Nanobody mutants against a Thermoplasmatales N-acetyltransferase domain-containing protein

Target sequence: MSVVVKKLVEEDAEIVQEIATASWNFTYKGIYDYEYIEHWLTDHYSLEGIKKDLRKSLSEDGLLFLGAFTDSLCVGFMECKFSHGEADLLRLYVRPEKVGQGYGKALLQHAENLFVKHSIKKCILEVNLKNSRAIIFYKNFGFRITEIRDDDYLMVKDYQTF

Starting nanobody (VHH): EVQLVESGGGVVQPGGSLRLSCVASRITISNDIMAWYRQTPGNQRDWLATIQIDGLEVYADSVKGRFTVSRDNAKNTVYLQMNSLRPEDTALYYCRDFQRSYWGQGTLVTVSS

Backbone model:
Amino acid sequence: MSVVVKKLVEEDAEIVQEIATASWNFTYKGIYDYEYIEHWLTDHYSLEGIKKDLRKSLSEDGLLFLGAFTDSLCVGFMECKFSHGEADLLRLYVRPEKVGQGYGKALLQHAENLFVKHSIKKCILEVNLKNSRAIIFYKNFGFRITEIRDDDYLMVKDYQTF
Amino acid sequence: EVQLVESGGGVVQPGGSLRLSCVASRITISNDIMAWYRQTPGNQRDWLATIQIDGLEVYADSVKGRFTVSRDNAKNTVYLQMNSLRPEDTALYYCRDFQRSYWGQGTLVTVSS
């Protein structure tokens, strides 16, 4: 088994959209209603929107857009934003049939190596209270829950405790 | 029609303990995410602890190690065991049902010597 984590390029936009669509429908079934999921995907995972974000990430505009590849196939992606010594983990999704096989870990480990190199001292994310798999995943990765915002936990990991 | 009723508040000295109860009516809480909050006058409600459907307990840093959330499905009740109480724990305490976005009326806890 070989996993390669690397920056995605504009040509990866369709596979990102495919993974996001499959992952959202799998993850949030029973958490959000169908219409909410469809509107969210339309609003935030349009092909042109993804292409724009991919172009922005390649211009070193404080946006990191990573893909996990096995046998040259993209199986997951991650997006995070850097600002003032902090990182916001905006998105982390793996194809439903590939969940639980270490791809999310590989993506996040790769991103954390870059956080250290860029003097990022804190990473922040939001995760729905009903998304038990993700909560457990982030806790195992060293994130701690610090507050609730609406129906999401705010989770934080600090990198200046060494 | 749905009601969450908190009880168990009162006056206690620093270092003391109290156990709060939140009894639900018209709903069964066994499949709900339940949480405790507190509020001081003029401030927003602060989250303290959550008990997940699968039993996972989550705590705010300010109460971790001192407070324990638990659930008794047979009594349709959620508890907050509060130990090593401090004056800054003085507040009105609420429980919340995230599945249906209901709040209780609150129970007052006063920590003073």
């Amino acid at each position: 088994m070989s996993v390669v984590v690397k920056k995605l390029v504009e040509e990866d936009a369709e596979i990102v959209q495919e993974i996001a669509t499959a992952s959202w429908n799998f993850t949030y079934k029973g958490i959000y209603d169908y219409e909410y999921i469809e509107h969210w995907l339309t609003d935030h995972y349009s092909l042109e929107g993804i292409k724009k974000d991919l172009r922005k990430s390649l211009s070193e505009d404080g946006l990191l857009f990573l893909g996990a590849f096995t046998d040259s196939l993209c199986v997951g992606f991650m997006e995070c934003k850097f600002s003032h010594g902090e990182a916001d983990l905006l998105r982390l999704y793996v194809r439903p049939e590939k969940v639980g096989q270490g791809y999310g870990k590989a993506l996040l480990q790769h991103a954390e190596n870059l956080f250290v190199k860029h003097s990022i001292k804190k990473c922040i994310l939001e995760v729905n209270l009903k998304n038990s798999r993700a909560i457990i995943f982030y806790k195992n990765f060293g994130f701690r829950i610090t507050e609730i915002r609406d129906d999401d936990y705010l989770m934080v990991k600090d990198y200046q405790t060494f | 029609e749905v009601q969450l009723v908190e009880s168990g508040g009162g006056v206690v000295q620093p270092g003391g303990s109290l156990r709060l109860s939140c009894v639900a009516s018209r709903i069964t809480i066994s499949n709900d995410i339940m949480a405790w909050y507190r509020q001081t006058p003029g401030n927003q409600r602060d989250w303290l602890a959550t008990i997940q459907i699968d039993g996972l307990e989550v705590y705010a840093d300010s109460v971790k190690g001192r407070f324990t959330v638990s659930r008794d499905n047979a009594k349709n009740t959620v508890y907050l065991q509060m130990n090593s109480l401090r004056p800054e724990d003085t507040a009105l305490y609420y429980c919340r049902d995230f599945q249906r976005s209901y709040w209780g009326q609150g129970t007052l806890v006063t920590v003073s010597s």

The site on this N-acetyltransferase domain-containing protein spans a loop bearing L129 and K130, helical residues from S132 to K139, strand residues from R144 to I148 along with Y153, and an acidic loop bearing D150 and D151. Numbering runs sequentially along each chain.

At the start, the binder's I33 (CDR1) and F98 (CDR3) meet target L129, while its Q52 and V58 (CDR2) lie against target Y153. Framework W47 rests on target E147 and I148. Salt bridges link binder D61 to target R144 and binder R96 to target D151.

All structures and outcomes here are computed by a structure prediction model, and none is measured. Each mutant is made from the best binder so far, called the reference, and compared with it.

The first mutant carries Y59F and R96L. In CDR2, Y59 only grazes target I145, while R96 in CDR3 pairs with target D151. With these replacements, the complex is predicted to form less readily. The model cannot place the mutant with confidence. Losing a positive charge beside the acidic loop is a plausible cause, though the two changes are not separated. The starting design remains the reference.

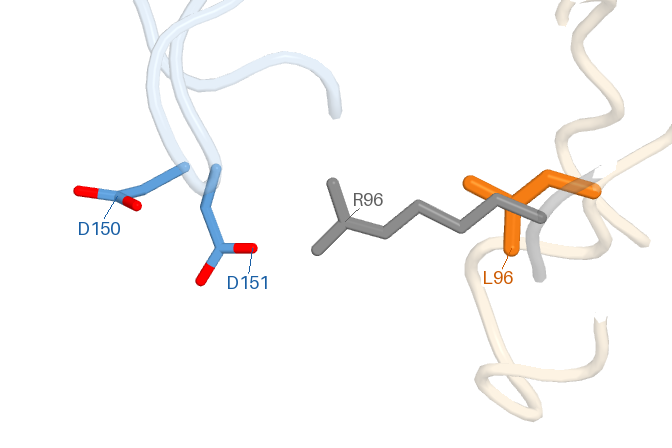
R96L near target D150 and D151, with the old side chain gray, the new one orange and target residues blue. In every panel, a dashed line is a polar contact in that particular model; the discussion ignores those that don't recur across predictions.

Q52H and I53P alter neighbours in CDR2. Q52 hydrogen-bonds to the backbone of target L129 and to target Y153, which it also leans on; I53 has no consistent contact. When both are introduced, the modelled complex is tighter. H52 keeps the hydrogen bond and packing with Y153 but drops the bond to L129, and P53 stays off the target. Elsewhere, binder L56 reaches target I135 and the R96 salt bridge disappears. Histidine's polar ring may suit the tyrosine, or proline may stiffen the loop helpfully. Both are carried forward.

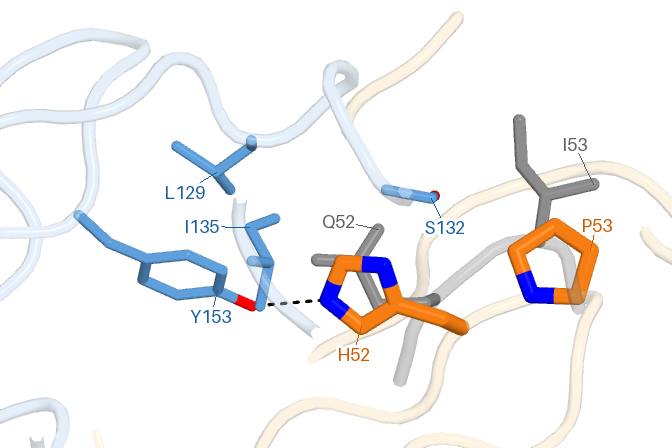
Q52H and I53P with target L129, S132, I135 and Y153.

R100T and S101K change CDR3 residues that have no lasting contact with the target. Adding them is expected to make binding tighter. K101 forms a salt bridge with target D151, T100 remains free, and binder Q99 gains a hydrogen bond to target K130. Giving D151 a positive partner again is a likely explanation, although T100 could contribute through loop shape. This mutant becomes the reference.

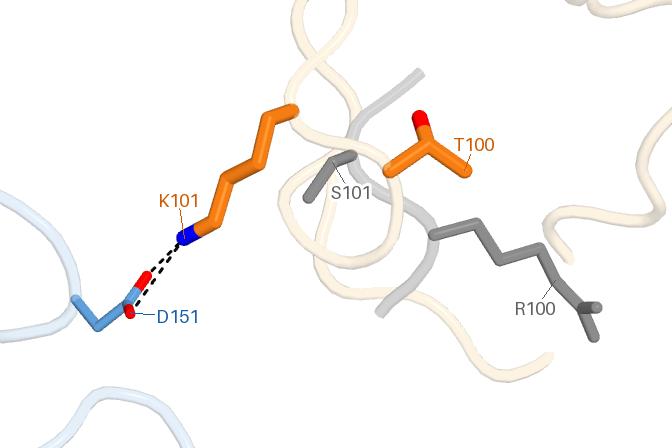
S101K and R100T with target D151.

The next mutant combines I33M and T50Y. I33 sits against target L129 and K130, and T50 in CDR2 against target Y153. With this pair, predicted binding comes out far weaker than for the reference. No reliable bound arrangement emerges. Tyrosine may be too bulky for the space beside Y153, but the flexible methionine could share the blame. Neither is kept.

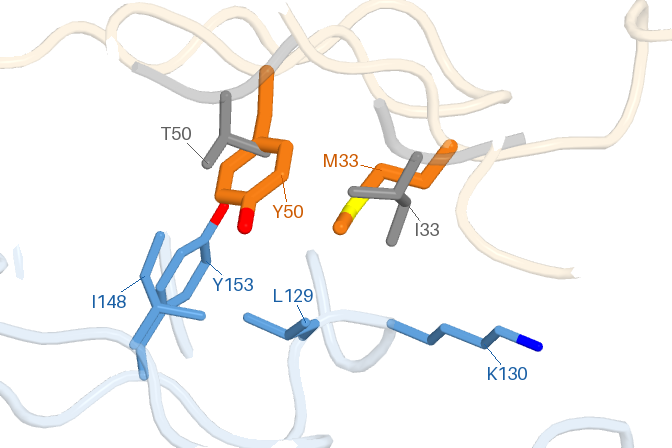
T50Y and I33M with target L129, K130, I148 and Y153.

H52M and K101D replace the histidine bonded to target Y153 and the lysine paired with target D151. Computed affinity decreases sharply. The mutant's position is too uncertain to read contacts from. Methionine cannot reproduce histidine's hydrogen bonding, and aspartate would bring negative charge to an acidic loop, so either could be responsible. The reference stands.

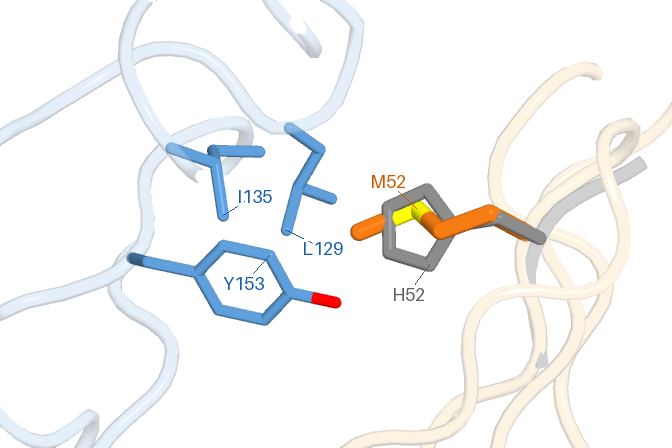
H52M laid onto the reference's pose, with target L129, I135 and Y153.

I33F and V58L enlarge two hydrophobic residues: I33 touches target L129 and K130, and V58 touches target I145 and Y153. The binder carrying both roughly matches the reference in predicted binding. F33 keeps the same partners, and L58 adds target K139. However, binder K64 now lies close to the similarly charged K139, and binder Q99 loses its hydrogen bond to target K130. Gains and costs may cancel, and the pair is not adopted.

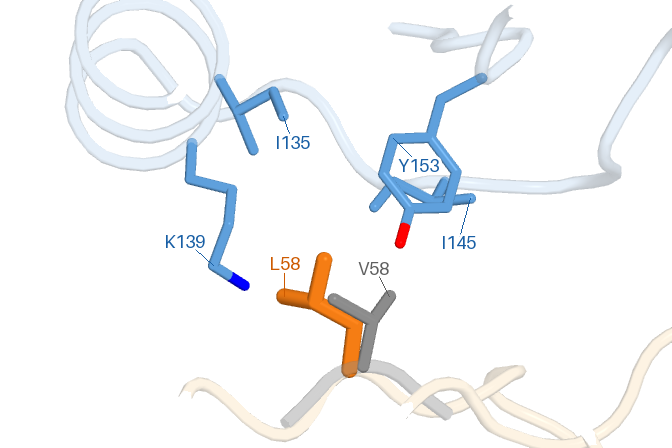
V58L with target I135, K139, I145 and Y153.

I33L changes the branching of the side chain beside target L129 and K130, and K101L replaces the partner of target D151. If the binder takes both, its complex is predicted to form much less readily. The model finds no dependable placement. Leucine at 101 offers the aspartate neither charge nor a hydrogen bond. Still, earlier designs dock with serine there, so shape at 33 could matter too. Both are dropped.

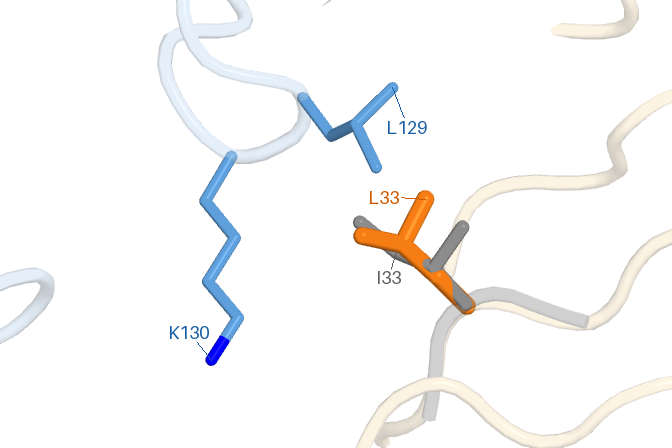
I33L with target L129 and K130.

Y59F, now alone, removes the hydroxyl from a residue that just brushes target I145. When it is introduced, the modelled complex is essentially no different in strength. F59 makes the same marginal contact, so the hydroxyl seems dispensable. This points to R96L as the cause of the first mutant's decline, although the background has since changed. The reference keeps Y59.

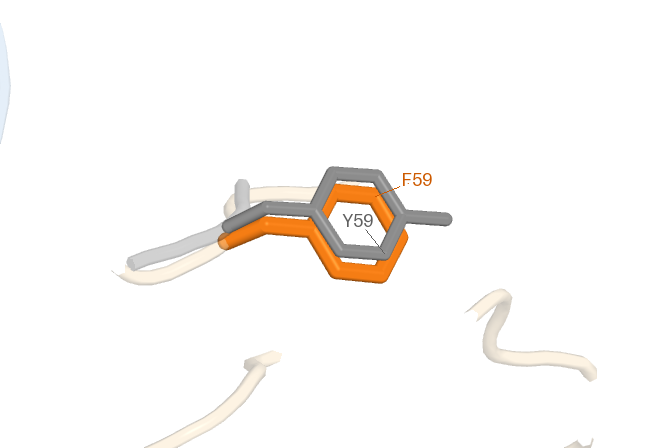
Y59F, with no target residue close enough to be drawn.

T50Q lengthens the side chain against target Y153, and F98G removes the ring against target L129 and I148. Adding these replacements is expected to make binding much weaker. The bound orientation is unresolved. Glutamine may crowd Y153, while glycine would leave a hydrophobic patch uncovered. Neither is carried forward.

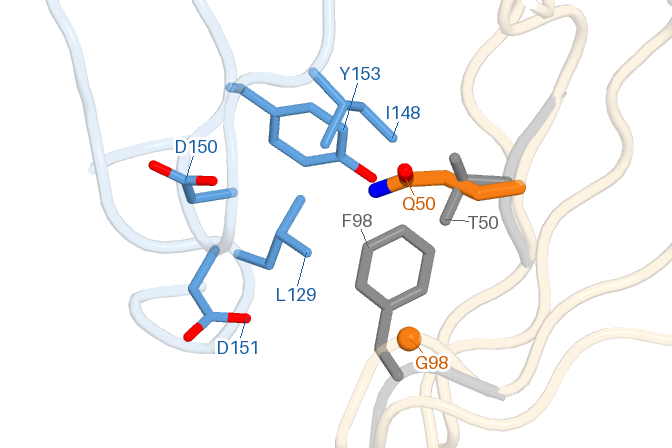
T50Q and F98G laid onto the reference's pose, with target L129, I148, D150, D151 and Y153.

D54Y comes together with K101Q. D54 in CDR2 lightly touches target S132, and K101 bridges to target D151. With both, predicted binding comes out weaker. Y54 settles against S132, Q101 hydrogen-bonds to D151, and binder Q99 loses its bond to target K130. A neutral amide is probably a poorer partner for aspartate than lysine is, though the tyrosine's effect is not isolated. The reference is unchanged.

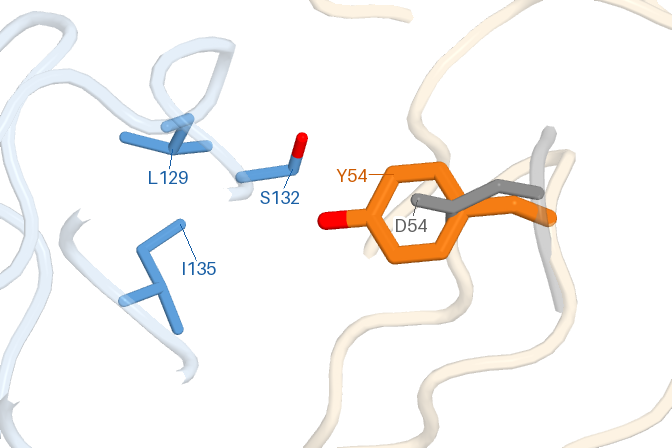
D54Y with target L129, S132 and I135.

D32H and H52E replace a CDR1 residue with no regular target contact and the histidine against target Y153. Computed affinity falls steeply. The model settles on no trustworthy complex. Glutamate would put a charge in place of a ring near hydrophobic target residues, which may be costly, but H32 cannot be ruled out. Both are discarded.

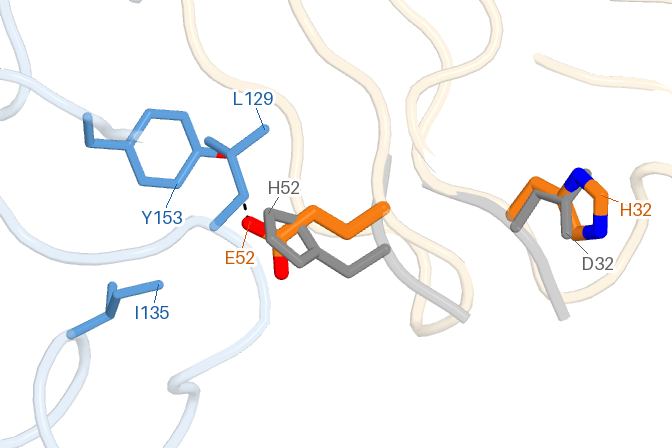
H52E and D32H with target L129, I135 and Y153.

V58L returns by itself, replacing the valine against target I145 and Y153. This mutant outperforms the reference in predicted binding. L58 retains both partners and reaches target I135 and K139, although binder Q99 loses its hydrogen bond to target K130. Leucine seems to fill the space between helix and strand better, which suggests that F33 offsets this gain in the earlier pair. L58 joins the reference.

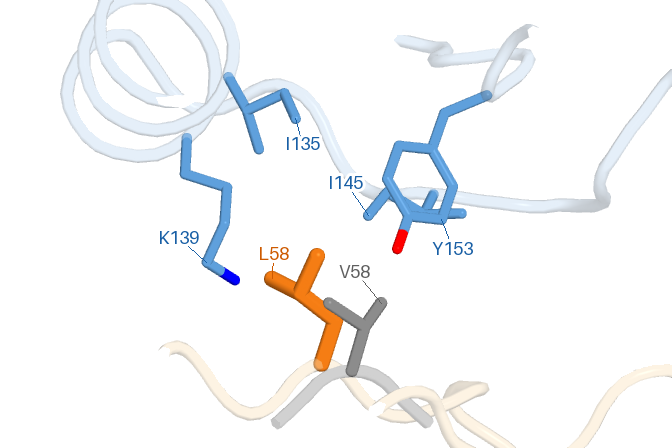
V58L with target I135, K139, I145 and Y153.

D54E is paired with F98G. D54 now hydrogen-bonds to target S132, and F98 covers target L129 and I148. If the binder takes both, the complex is predicted to form far less readily. E54 preserves the hydrogen bond, whereas G98 loses touch with the target. The missing hydrophobic packing is the likelier cause, in line with the other G98 mutant, though neither isolates it. The reference stays.

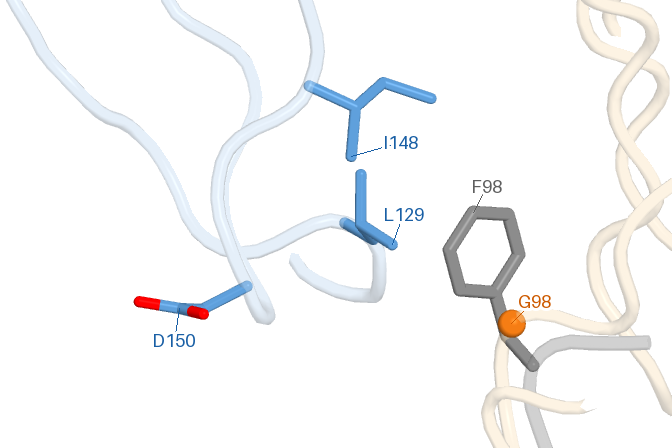
F98G with target L129, I148 and D150.

F98M exchanges the ring against target L129 and I148 for a flexible nonpolar chain. When it is introduced, the modelled complex is tighter. M98 touches the same residues, so the contacts alone do not explain the gain; methionine may conform to them more closely. This mutant becomes the reference.

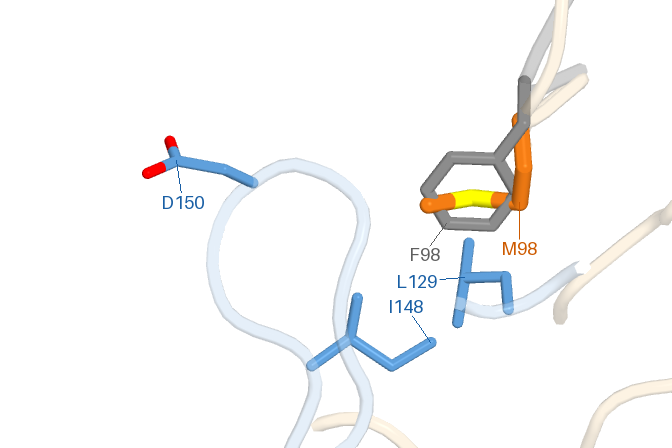
F98M with target L129, I148 and D150.

I33N and D54T replace the isoleucine against target L129 and K130 and the aspartate bonded to target S132. Adding them is expected to weaken binding greatly. No clear binding position is found. Polar asparagine probably suits L129 poorly, and threonine may disturb the bond to S132. Neither is kept.

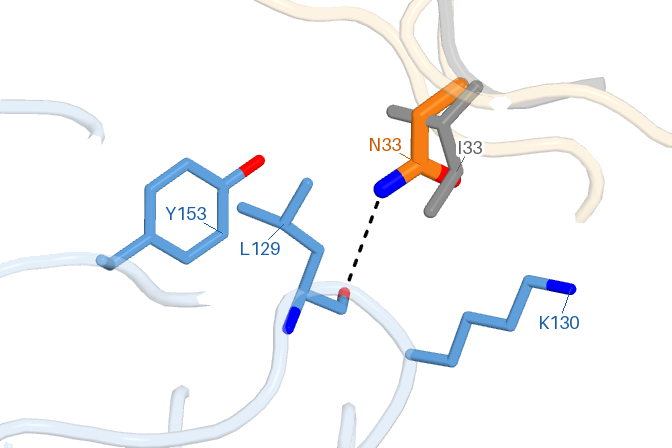
I33N with target L129, K130 and Y153.

The best design carries Q52H, I53P, V58L, F98M, R100T and S101K. Its predicted binding is far better than the starting design's, and its interface is modelled with confidence.

Final nanobody: EVQLVESGGGVVQPGGSLRLSCVASRITISNDIMAWYRQTPGNQRDWLATIHPDGLELYADSVKGRFTVSRDNAKNTVYLQMNSLRPEDTALYYCRDMQTKYWGQGTLVTVSS

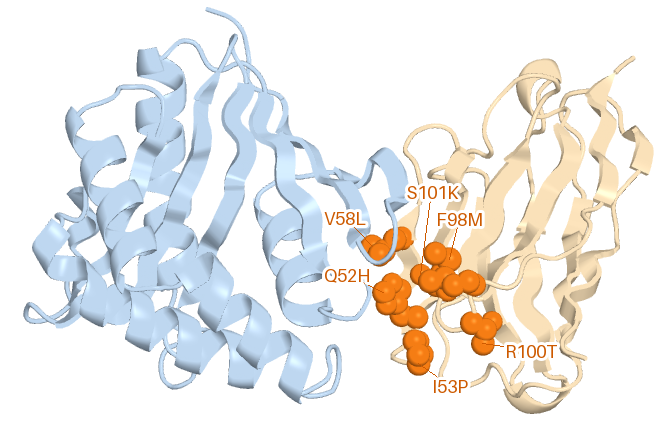
The whole final complex, with the target pale blue, the binder pale orange and side chains that differ from the start as orange spheres.

The predictions favor a binder that covers this target's hydrophobic residues with nonpolar side chains: isoleucine at 33 against target L129, methionine at 98 against target L129 and I148, and leucine at 58 among target I135, K139, I145 and Y153. Binder W47 and L56 extend this cover, though neither is varied. Beside target Y153, the favored design has a small threonine at 50 and a histidine at 52, each packing and hydrogen-bonding. Around these, it pairs lysine at 101 with target D151, and keeps aspartates at 61 and 54 for target R144 and S132.

The predictions argue against glycine at 98, larger residues at 50, losing the ring at 52, a polar residue at 33, and removing or reversing the positive charge that faces target D151. Each of these cautions comes from paired replacements, so they are less certain than the isolated gains at 58 and 98.